Q: What is the target, and where does the binder sit?

A: It is a metallo-beta-lactamase domain-containing protein from Spirochaetota, possibly just one domain of it. The binder, a nanobody, lies along an exposed strand and its neighboring loops. All binding effects and structures here come from a prediction model, not from measurement.

Q: The sequences, numbered sequentially along each chain, are these.

Target: MIDSSEVHGIVLYEDDEHKFIWLGSESKYREGAVQTMQYLIIDRGRGVLLDPGGVHLFSRVVTAVSRFISVDKIDTIFFSHQDPDVSSGIALWLGITKAKVYISDLWVRFLPHFGIVDTARVVGIPDKGMDIALPSGSRMMCVPSHFMHSPGQFGLFDERSGILFTGDIGAAVFDESNETAFVGNFNDHIPLIKGFHARYMAANKIVRRWAEQVRRLNPRMLAPQHGAIYKDENVHNFLNWLSELQCGIDLIDTLF

Starting nanobody: QVQLQESGGGLVQAGGSLRLSCAASGSISYYGIVGWYRQAPGKQRELVAHSDGGGTANYADSVKGRFTISRDNAKNTVYLQMNSLKPEDTAVYYCNAKEGVFFRVRADYWGQGTQVTVSS

Backbone model:
Amino acid sequence: MIDSSEVHGIVLYEDDEHKFIWLGSESKYREGAVQTMQYLIIDRGRGVLLDPGGVHLFSRVVTAVSRFISVDKIDTIFFSHQDPDVSSGIALWLGITKAKVYISDLWVRFLPHFGIVDTARVVGIPDKGMDIALPSGSRMMCVPSHFMHSPGQFGLFDERSGILFTGDIGAAVFDESNETAFVGNFNDHIPLIKGFHARYMAANKIVRRWAEQVRRLNPRMLAPQHGAIYKDENVHNFLNWLSELQCGIDLIDTLF
Amino acid sequence: QVQLQESGGGLVQAGGSLRLSCAASGSISYYGIVGWYRQAPGKQRELVAHSDGGGTANYADSVKGRFTISRDNAKNTVYLQMNSLKPEDTAVYYCNAKEGVFFRVRADYWGQGTQVTVSS
């Protein structure tokens, strides 16, 4: 088993036309900021960049992407939601690419606050989701995850790889750097994820509904933007755990 | 349930143009993917072009610059404009529509096909 904490990218899926890549850790470049994970999909030599992170990460992520593909070949940038740790670098990415940006339609009118004066390349994702066509003939599916935690939120299901990028869903909050790429024993992982999900997901009704939809997609992996990746039996373990979670407004009597 | 019907095929001289149409009997999801595939005798079906609701269109290398996919959501119709046709474009052309994300059904809808024959 390879320790991926110092790796400049791990290929999570590869065939002759398609790759899904985790771009590696950047924890040694920041103090006190929330660690984020960036992912890159390459399909017939064209790139899809997922949640590239905040302004402070921009040059690091450009370097990481450049190991796999020229930045000018990025055609698509996907944003799971509006939080600054995901989207605050959007104007910089639009400045060095010709990409279309995908984000929930709820947030399109807020993008000028990040310095975007021209929204011609911004595609607002409708609440019901949409498909994104890839050059190989494959598709990616924008999967609604509203109120988990953002009211306008999507995961991205890469149908060809079977990997669901989940944004904040499944995210772990660590006291110290976590150097493993993959969730090991799920029961040992629960303490790292329970607090975030209980506080930030809106209600059991919503997480249960999302989990049911995801079971139907039958993904091979869940790839969150924080922490570690769930694969195989740990996908099912997470979905079962989340389906039972009391969260958000279920806990309102303890919040105030 | 969506049913797809292609039209506009026929015999054309090399260098000519054809416009294929694909009429849907039910609503095609604006947010799903529509496409054209073709199959020549003795060959596997291949992607010619497909597009999504966000304006992205992709083409097989053999047709780039010559073919253009478009859709008219008000008419539930998908088009393939084929210019500068070559004899190797001879094939049965099939319209395809895929379900949108919301329904999570891995079902494709296919038309019956329309023959395009390009003579030298």
């Amino acid at each position: 088993m390879i320790d991926s904490s110092e790796v400049h990218g791990i290929v999570l899926y590869e065939d002759d036309e398609h790759k899904f890549i985790w771009l590696g850790s950047e924890s040694k470049y920041r103090e006190g900021a929330v660690q984020t994970m960036q992912y890159l999909i390459i399909d017939r030599g064209r790139g899809v960049l997922l949640d590239p992170g905040g302004v402070h990460l921009f040059s690091r992520v450009v370097t990481a992407v450049s190991r796999f593909i020229s930045v000018d070949k990025i055609d698509t940038i996907f944003f799971s939601h509006q939080d600054p740790d995901v989207s605050s670098g959007i104007a910089l990415w639009l400045g060095i690419t010709k990409a279309k940006v995908y984000i929930s339609d709820l947030w399109v009118r807020f993008l000028p606050h990040f310095g975007i004066v021209d929204t011609a390349r911004v595609v607002g994702i409708p609440d019901k989701g949409m498909d994104i066509a890839l050059p190989s003939g494959s598709r990616m599916m924008c999967v609604p995850s509203h109120f988990m935690h953002s009211p306008g939120q999507f995961g991205l299901f890469d149908e060809r790889s079977g990997i669901l990028f989940t944004g904040d869903i499944g995210a772990a909050v660590f006291d110290e750097s976590n150097e493993t790429a993959f969730v090991g024993n799920f029961n040992d992982h629960i303490p790292l994820i329970k607090g975030f999900h209980a506080r930030y997901m809106a209600a059991n009704k919503i997480v249960r509904r999302w989990a049911e939809q995801v079971r139907r997609l039958n993904p091979r992996m869940l790839a969150p933007q924080h922490g570690a990746i769930y694969k195989d039996e740990n996908v099912h373990n997470f979905l079962n755990w989340l389906s039972e979670l009391q969260c958000g407004i279920d806990l309102i009597d303890t919040l105030f | 349930q969506v049913q797809l019907q292609e039209s506009g095929g026929g015999l054309v001289q090399a260098g000519g143009s054809l416009r294929l149409s694909c009429a849907a009997s039910g609503s095609i999801s604006y947010y799903g993917i529509v496409g054209w595939y073709r199959q020549a005798p003795g060959k596997q079906r291949e992607l010619v072009a497909h597009s999504d609701g966000g304006g992205t269109a992709n083409y097989a290398d053999s047709v780039k610059g010559r073919f253009t996919i478009s859709r008219d959501n008000a008419k539930n119709t998908v088009y393939l404009q084929m210019n500068s046709l070559k004899p190797e474009d001879t094939a049965v052309y099939y319209c395809n529509a895929k379900e949108g994300v919301f329904f999570r059904v891995r079902a494709d809808y296919w038309g019956q096909g329309t023959q395009v024959t390009v003579s030298s």

How do they meet?

A: The nanobody's CDR1 and CDR2 loops meet the target from Met130 to Pro135, while CDR3 reaches toward target Arg139 and Glu159. Each candidate is compared with its parent, the best design so far.

Q: What happens with alanine in place of Gly32 in CDR1 and lysine in place of Arg106 in CDR3?

A: The candidate comes out behind in the prediction. Gly32 grazes target Asp131, while alanine has no lasting contact. Lysine keeps the salt bridge to target Glu159, but loses the hydrogen bond to target Leu217's backbone and lies against the similarly charged Arg139. Binder Tyr31 also loses its backbone bond to Asp131. Either mutation could be responsible.

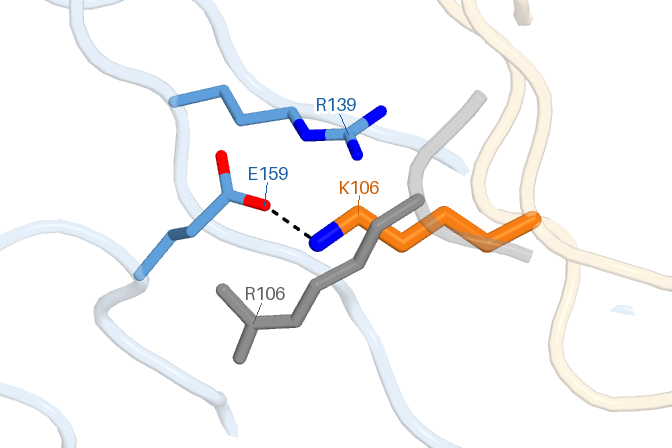
Lysine in place of Arg106 near target Arg139 and Glu159, with the old side chain gray, the new one orange and target residues blue. Dashes in these pictures mark polar contacts in a single prediction; the text goes by what most predictions agree on, which may be fewer bonds.

Q: And aspartate in place of Gly32?

A: This is predicted to destabilize the complex severely, leaving no reliable placement for the nanobody. A carboxylate here would lie near target Asp131, so charge repulsion is a plausible cause.

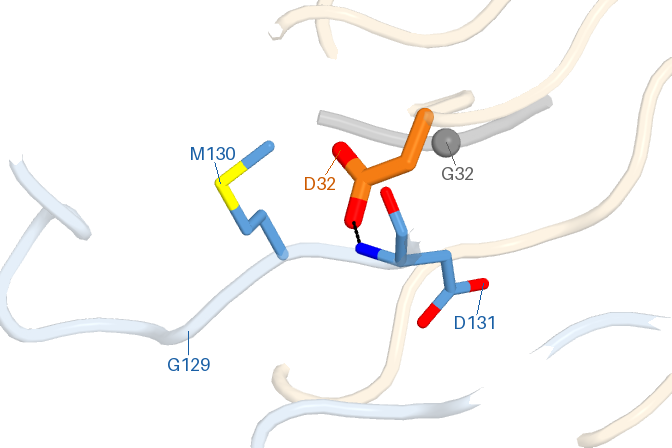
Aspartate in place of Gly32, with target Gly129, Met130 and Asp131.

Q: What about leucine in place of Asp52 in CDR2?

A: The modelled interface deteriorates sharply. Asp52 rests against target Ile132 and Ala133 and hydrogen-bonds to the latter's backbone. Leucine is similar in size but its side chain cannot hydrogen-bond, which may be why no dependable binding mode emerges.

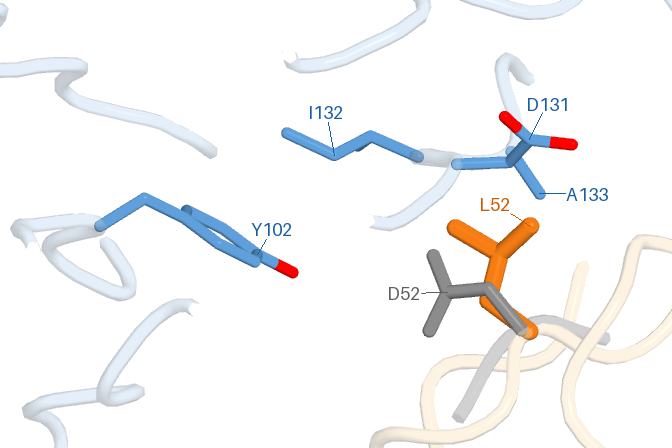
Leucine in place of Asp52, overlaid on the parent complex near target Tyr102, Asp131, Ile132 and Ala133.

Q: How does arginine in place of Lys98 in CDR3 fare?

A: It is predicted to improve binding, and this candidate becomes the parent. Lysine lies against target Arg139, and arginine still puts a positive charge near it, so the local contacts do not explain the gain. A rearrangement of CDR3 might: binder Phe102 leaves target Lys128 for Gln213 and Leu217.

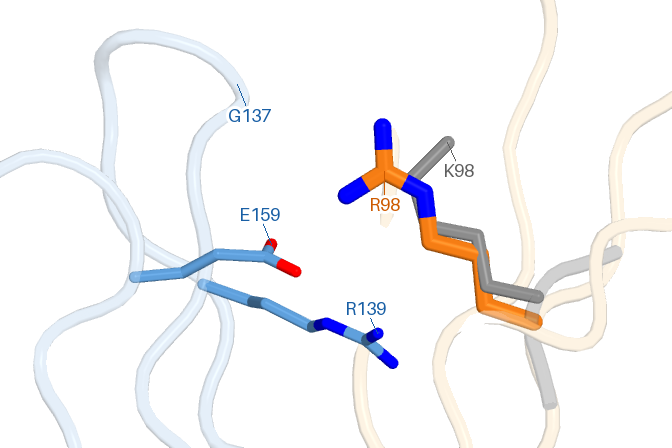
Arginine in place of Lys98, with target Gly137, Arg139 and Glu159.

Q: What about tryptophan in place of both Thr56 and Tyr59 in CDR2?

A: The pair is predicted to be very harmful, and the nanobody's position becomes uncertain. In this parent Thr56 hydrogen-bonds to target Lys100, while Tyr59 has no persistent contact. Replacing a small hydroxyl-bearing side chain with a bulky ring is the more obvious suspect, though neither mutation is seen alone.

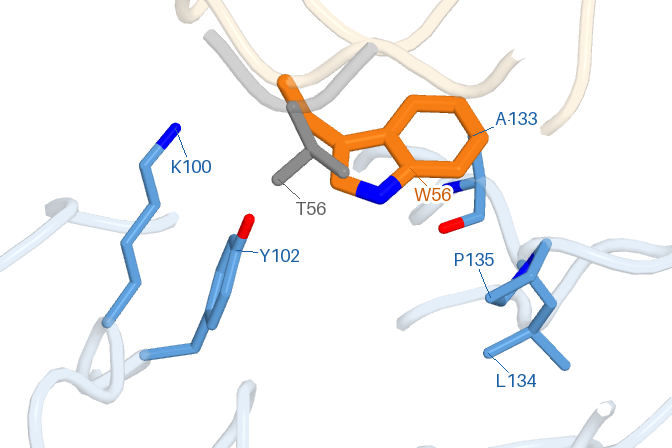
Tryptophan in place of Thr56, overlaid on the parent complex near target Lys100, Tyr102 and Ala133 to Pro135.

Q: And phenylalanine in place of Tyr31 in CDR1, with threonine in place of Gly54 in CDR2?

A: This comes out far behind in the prediction, with no trustworthy docking. Tyr31 covers target Pro126 and Met130 and pairs its backbone with Asp131, while Gly54's backbone bonds to target Lys100. Phenylalanine removes only a hydroxyl, whereas branched threonine might crowd or distort CDR2, but their effects cannot be separated.

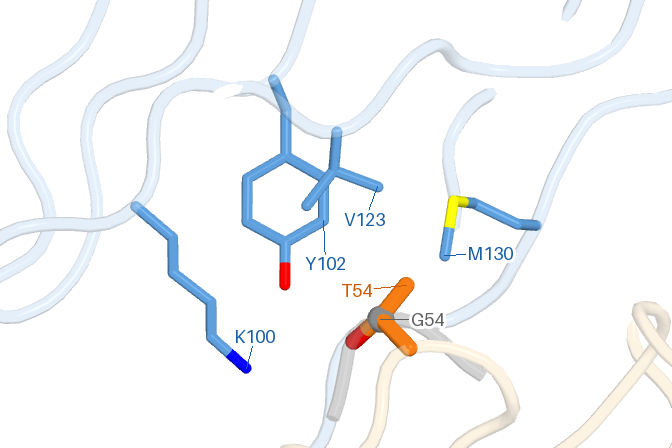
Threonine in place of Gly54, overlaid on the parent complex near target Lys100, Tyr102, Val123 and Met130.

Q: What does tyrosine in place of Phe103 in CDR3 do?

A: It is predicted to be harmless, without being helpful, so the parent stays. Phenylalanine only brushes target Gln213, while tyrosine hydrogen-bonds to target Lys128. An exposed bond may be worth little more than the bonds to water it replaces.

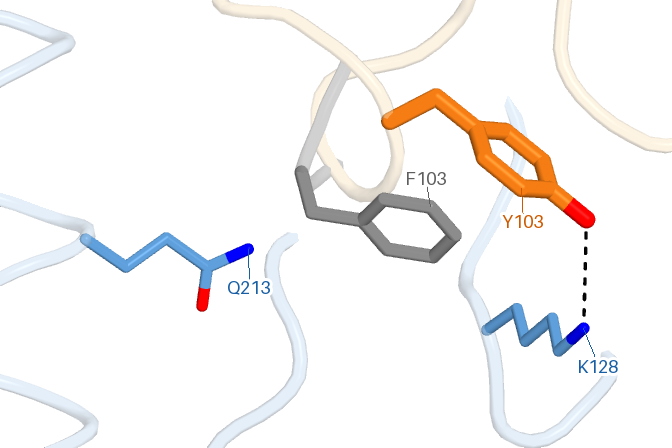
Tyrosine in place of Phe103, with target Lys128 and Gln213.

Q: What about valine in place of Thr56 and leucine in place of Phe102 in CDR3?

A: Together they are predicted to impair binding greatly. Valine has threonine's shape but loses its hydrogen bond to target Lys100. The nanobody shifts, and binder Gly55 loses its bond to that lysine too. Phe102 lies against target Val143, Pro144, Gln213 and Leu217, whereas leucine only skims Gln213. Either loss could matter.

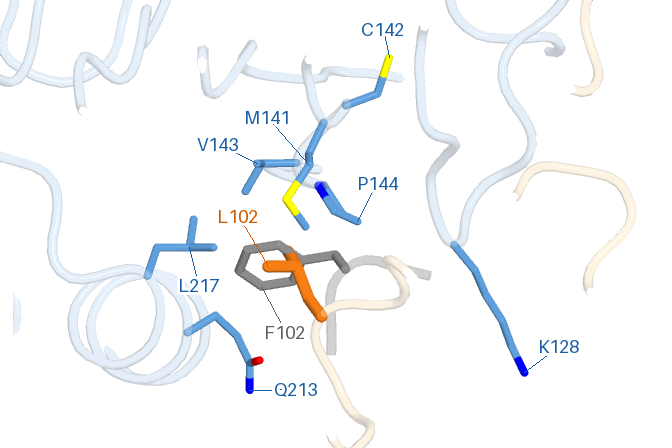
Leucine in place of Phe102, with target Lys128, Met141 to Pro144, Gln213 and Leu217.

Q: And methionine in place of Ile33 in CDR1, with histidine in place of Phe102?

A: The modelled interface deteriorates drastically, and no arrangement is convincing. Ile33 sits centrally against target Asp131, Ala133 and Arg139, where long, flexible methionine may fit less well. Histidine brings polarity to the largely nonpolar patch under Phe102. Neither can be singled out.

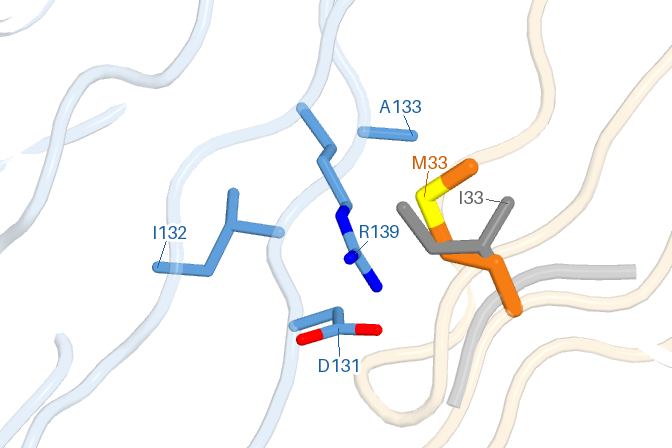
Methionine in place of Ile33, with target Asp131, Ile132, Ala133 and Arg139.

Q: What follows from arginine in place of Gly32 and threonine in place of Val105 in CDR3?

A: The candidate comes out level in the prediction, and the parent is kept. Neither new residue holds a contact. Binder Arg98 gains a salt bridge to target Glu159, while Phe102 loses much of its packing. Room for arginine at position 32 suggests that aspartate's problem is charge rather than size.

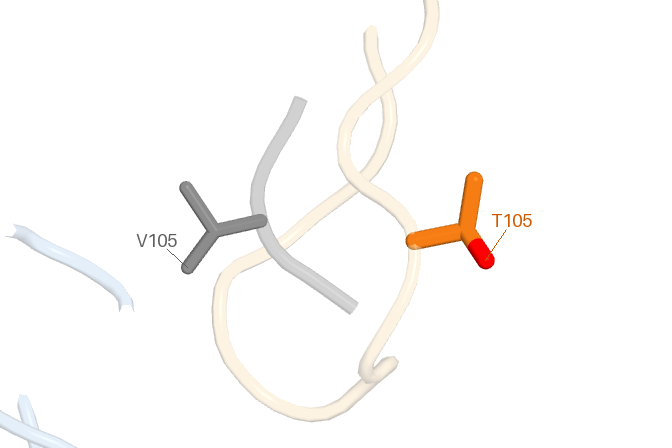
Threonine in place of Val105, with no target residue close enough to be drawn.

Q: What about arginine in place of Tyr30 in CDR1 and alanine in place of Gly54?

A: These are predicted to stabilize the complex, and both are carried forward. Position 30 has no stable contact before or after. Alanine keeps the backbone bond to target Lys100 and adds packing against target Tyr102 and Val123. Its methyl may fill a space too small for threonine, although arginine could also contribute.

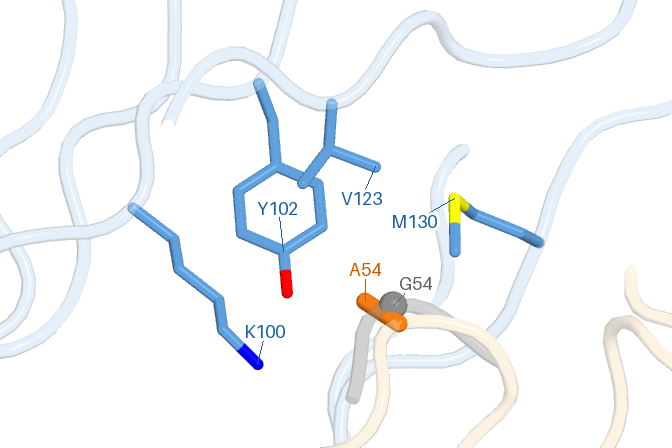
Alanine in place of Gly54, with target Lys100, Tyr102, Val123 and Met130.

Q: And tyrosine in place of Phe102?

A: The modelled interface is about as good as before, so the parent remains. Here phenylalanine lies against target Lys128 and Pro144, while tyrosine only grazes Lys128 and Gln213. Losing that packing at no evident cost suggests it contributes little in this parent.

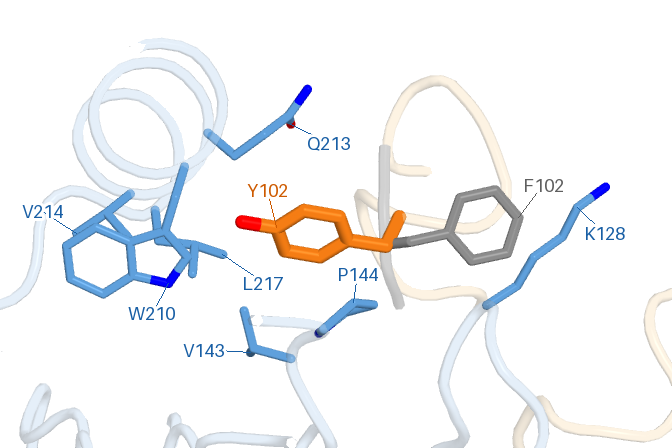
Tyrosine in place of Phe102, with target residues including Lys128, Pro144, Gln213 and Leu217.

Q: How about aspartate in place of Tyr31?

A: It is predicted to impair binding and is not kept. The backbone bond to target Asp131 and the contact with Met130 survive, but packing on Pro126 disappears. Aspartate probably covers this nonpolar patch less well than a ring, and it adds negative charge near Asp131.

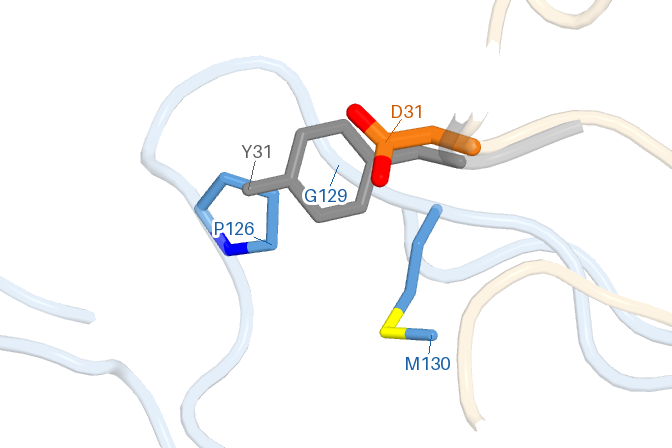
Aspartate in place of Tyr31, with target Pro126, Gly129 and Met130.

Q: What does tyrosine in place of Asn58 in CDR2 do?

A: The modelled interface improves, giving a new parent. Asparagine hydrogen-bonds to target Leu134's backbone and touches Pro135. Tyrosine gives up that bond, but spreads across target Ala133, Leu134 and Pro135 and hydrogen-bonds to Asp75. A broad ring with a polar tip seems to suit this nonpolar surface with an acid at its edge.

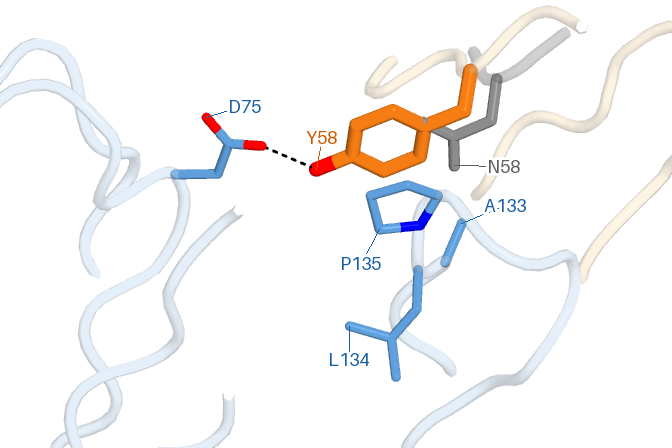
Tyrosine in place of Asn58, with target Asp75, Ala133, Leu134 and Pro135.

Q: And glycine in place of Phe102, with aspartate in place of Val105?

A: This comes out ahead in the prediction, and both mutations are kept. Neither old side chain has a consistent contact in this parent. Glycine lies just within reach of target Lys128, and aspartate of Arg216. Shedding exposed hydrophobic groups or adding a mild charge attraction might help, but such faint contacts do not establish the cause.

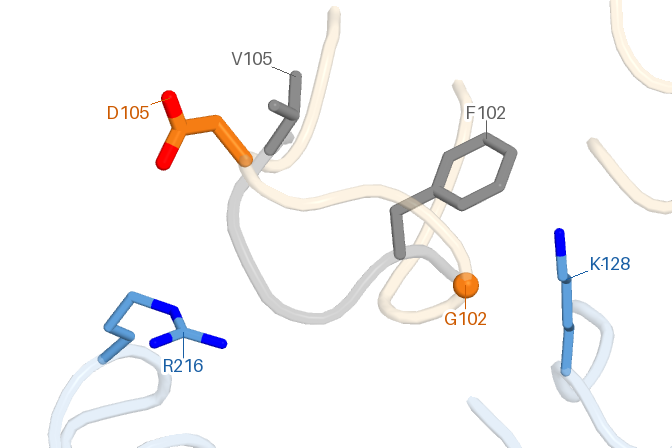
Glycine in place of Phe102 and aspartate in place of Val105, with target Lys128 and Arg216.

Q: Which design is best overall?

A: That last candidate, which carries Arg30, Ala54, Tyr58, Arg98, Gly102 and Asp105. It comes out far ahead of the start in the prediction, with a confidently modelled interface.

Its sequence: QVQLQESGGGLVQAGGSLRLSCAASGSISRYGIVGWYRQAPGKQRELVAHSDGAGTAYYADSVKGRFTISRDNAKNTVYLQMNSLKPEDTAVYYCNAREGVGFRDRADYWGQGTQVTVSS

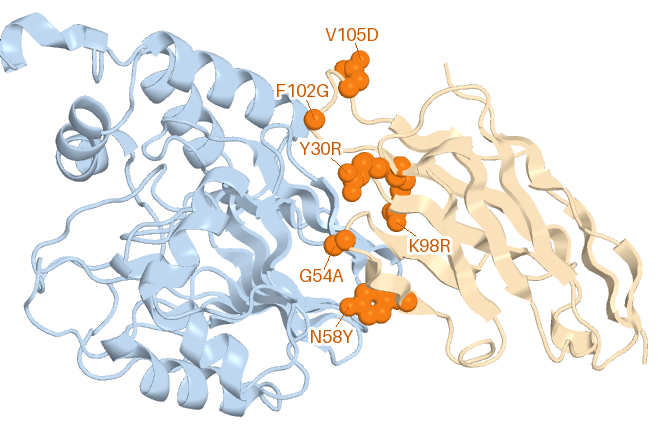
The final complex, with the target pale blue, the binder pale orange and the side chains that differ from the start as orange spheres.

Q: What does this target want from a binder?

A: The predictions favor a close fit of CDR1 and CDR2 along target Met130 to Pro135. That means a ring at binder position 31 over Pro126 and Met130, Asp52 bonding to the target backbone, and tyrosine at 58 reaching Asp75. His50 and Asp61 also make contacts but are never varied. Less certainly, since the evidence comes from paired mutations, they favor isoleucine at 33, small alanine at 54 and threonine's hydroxyl at 56.

In CDR3 they favor arginine at 98 and a retained Arg106 pairing with target Glu159. The loop's tip appears more adaptable, and the best design has no ring at 102. The predictions argue against acids at 31 or 32 near target Asp131, a nonpolar replacement for Asp52 and, more tentatively, added bulk at 56 or a side chain larger than alanine at 54.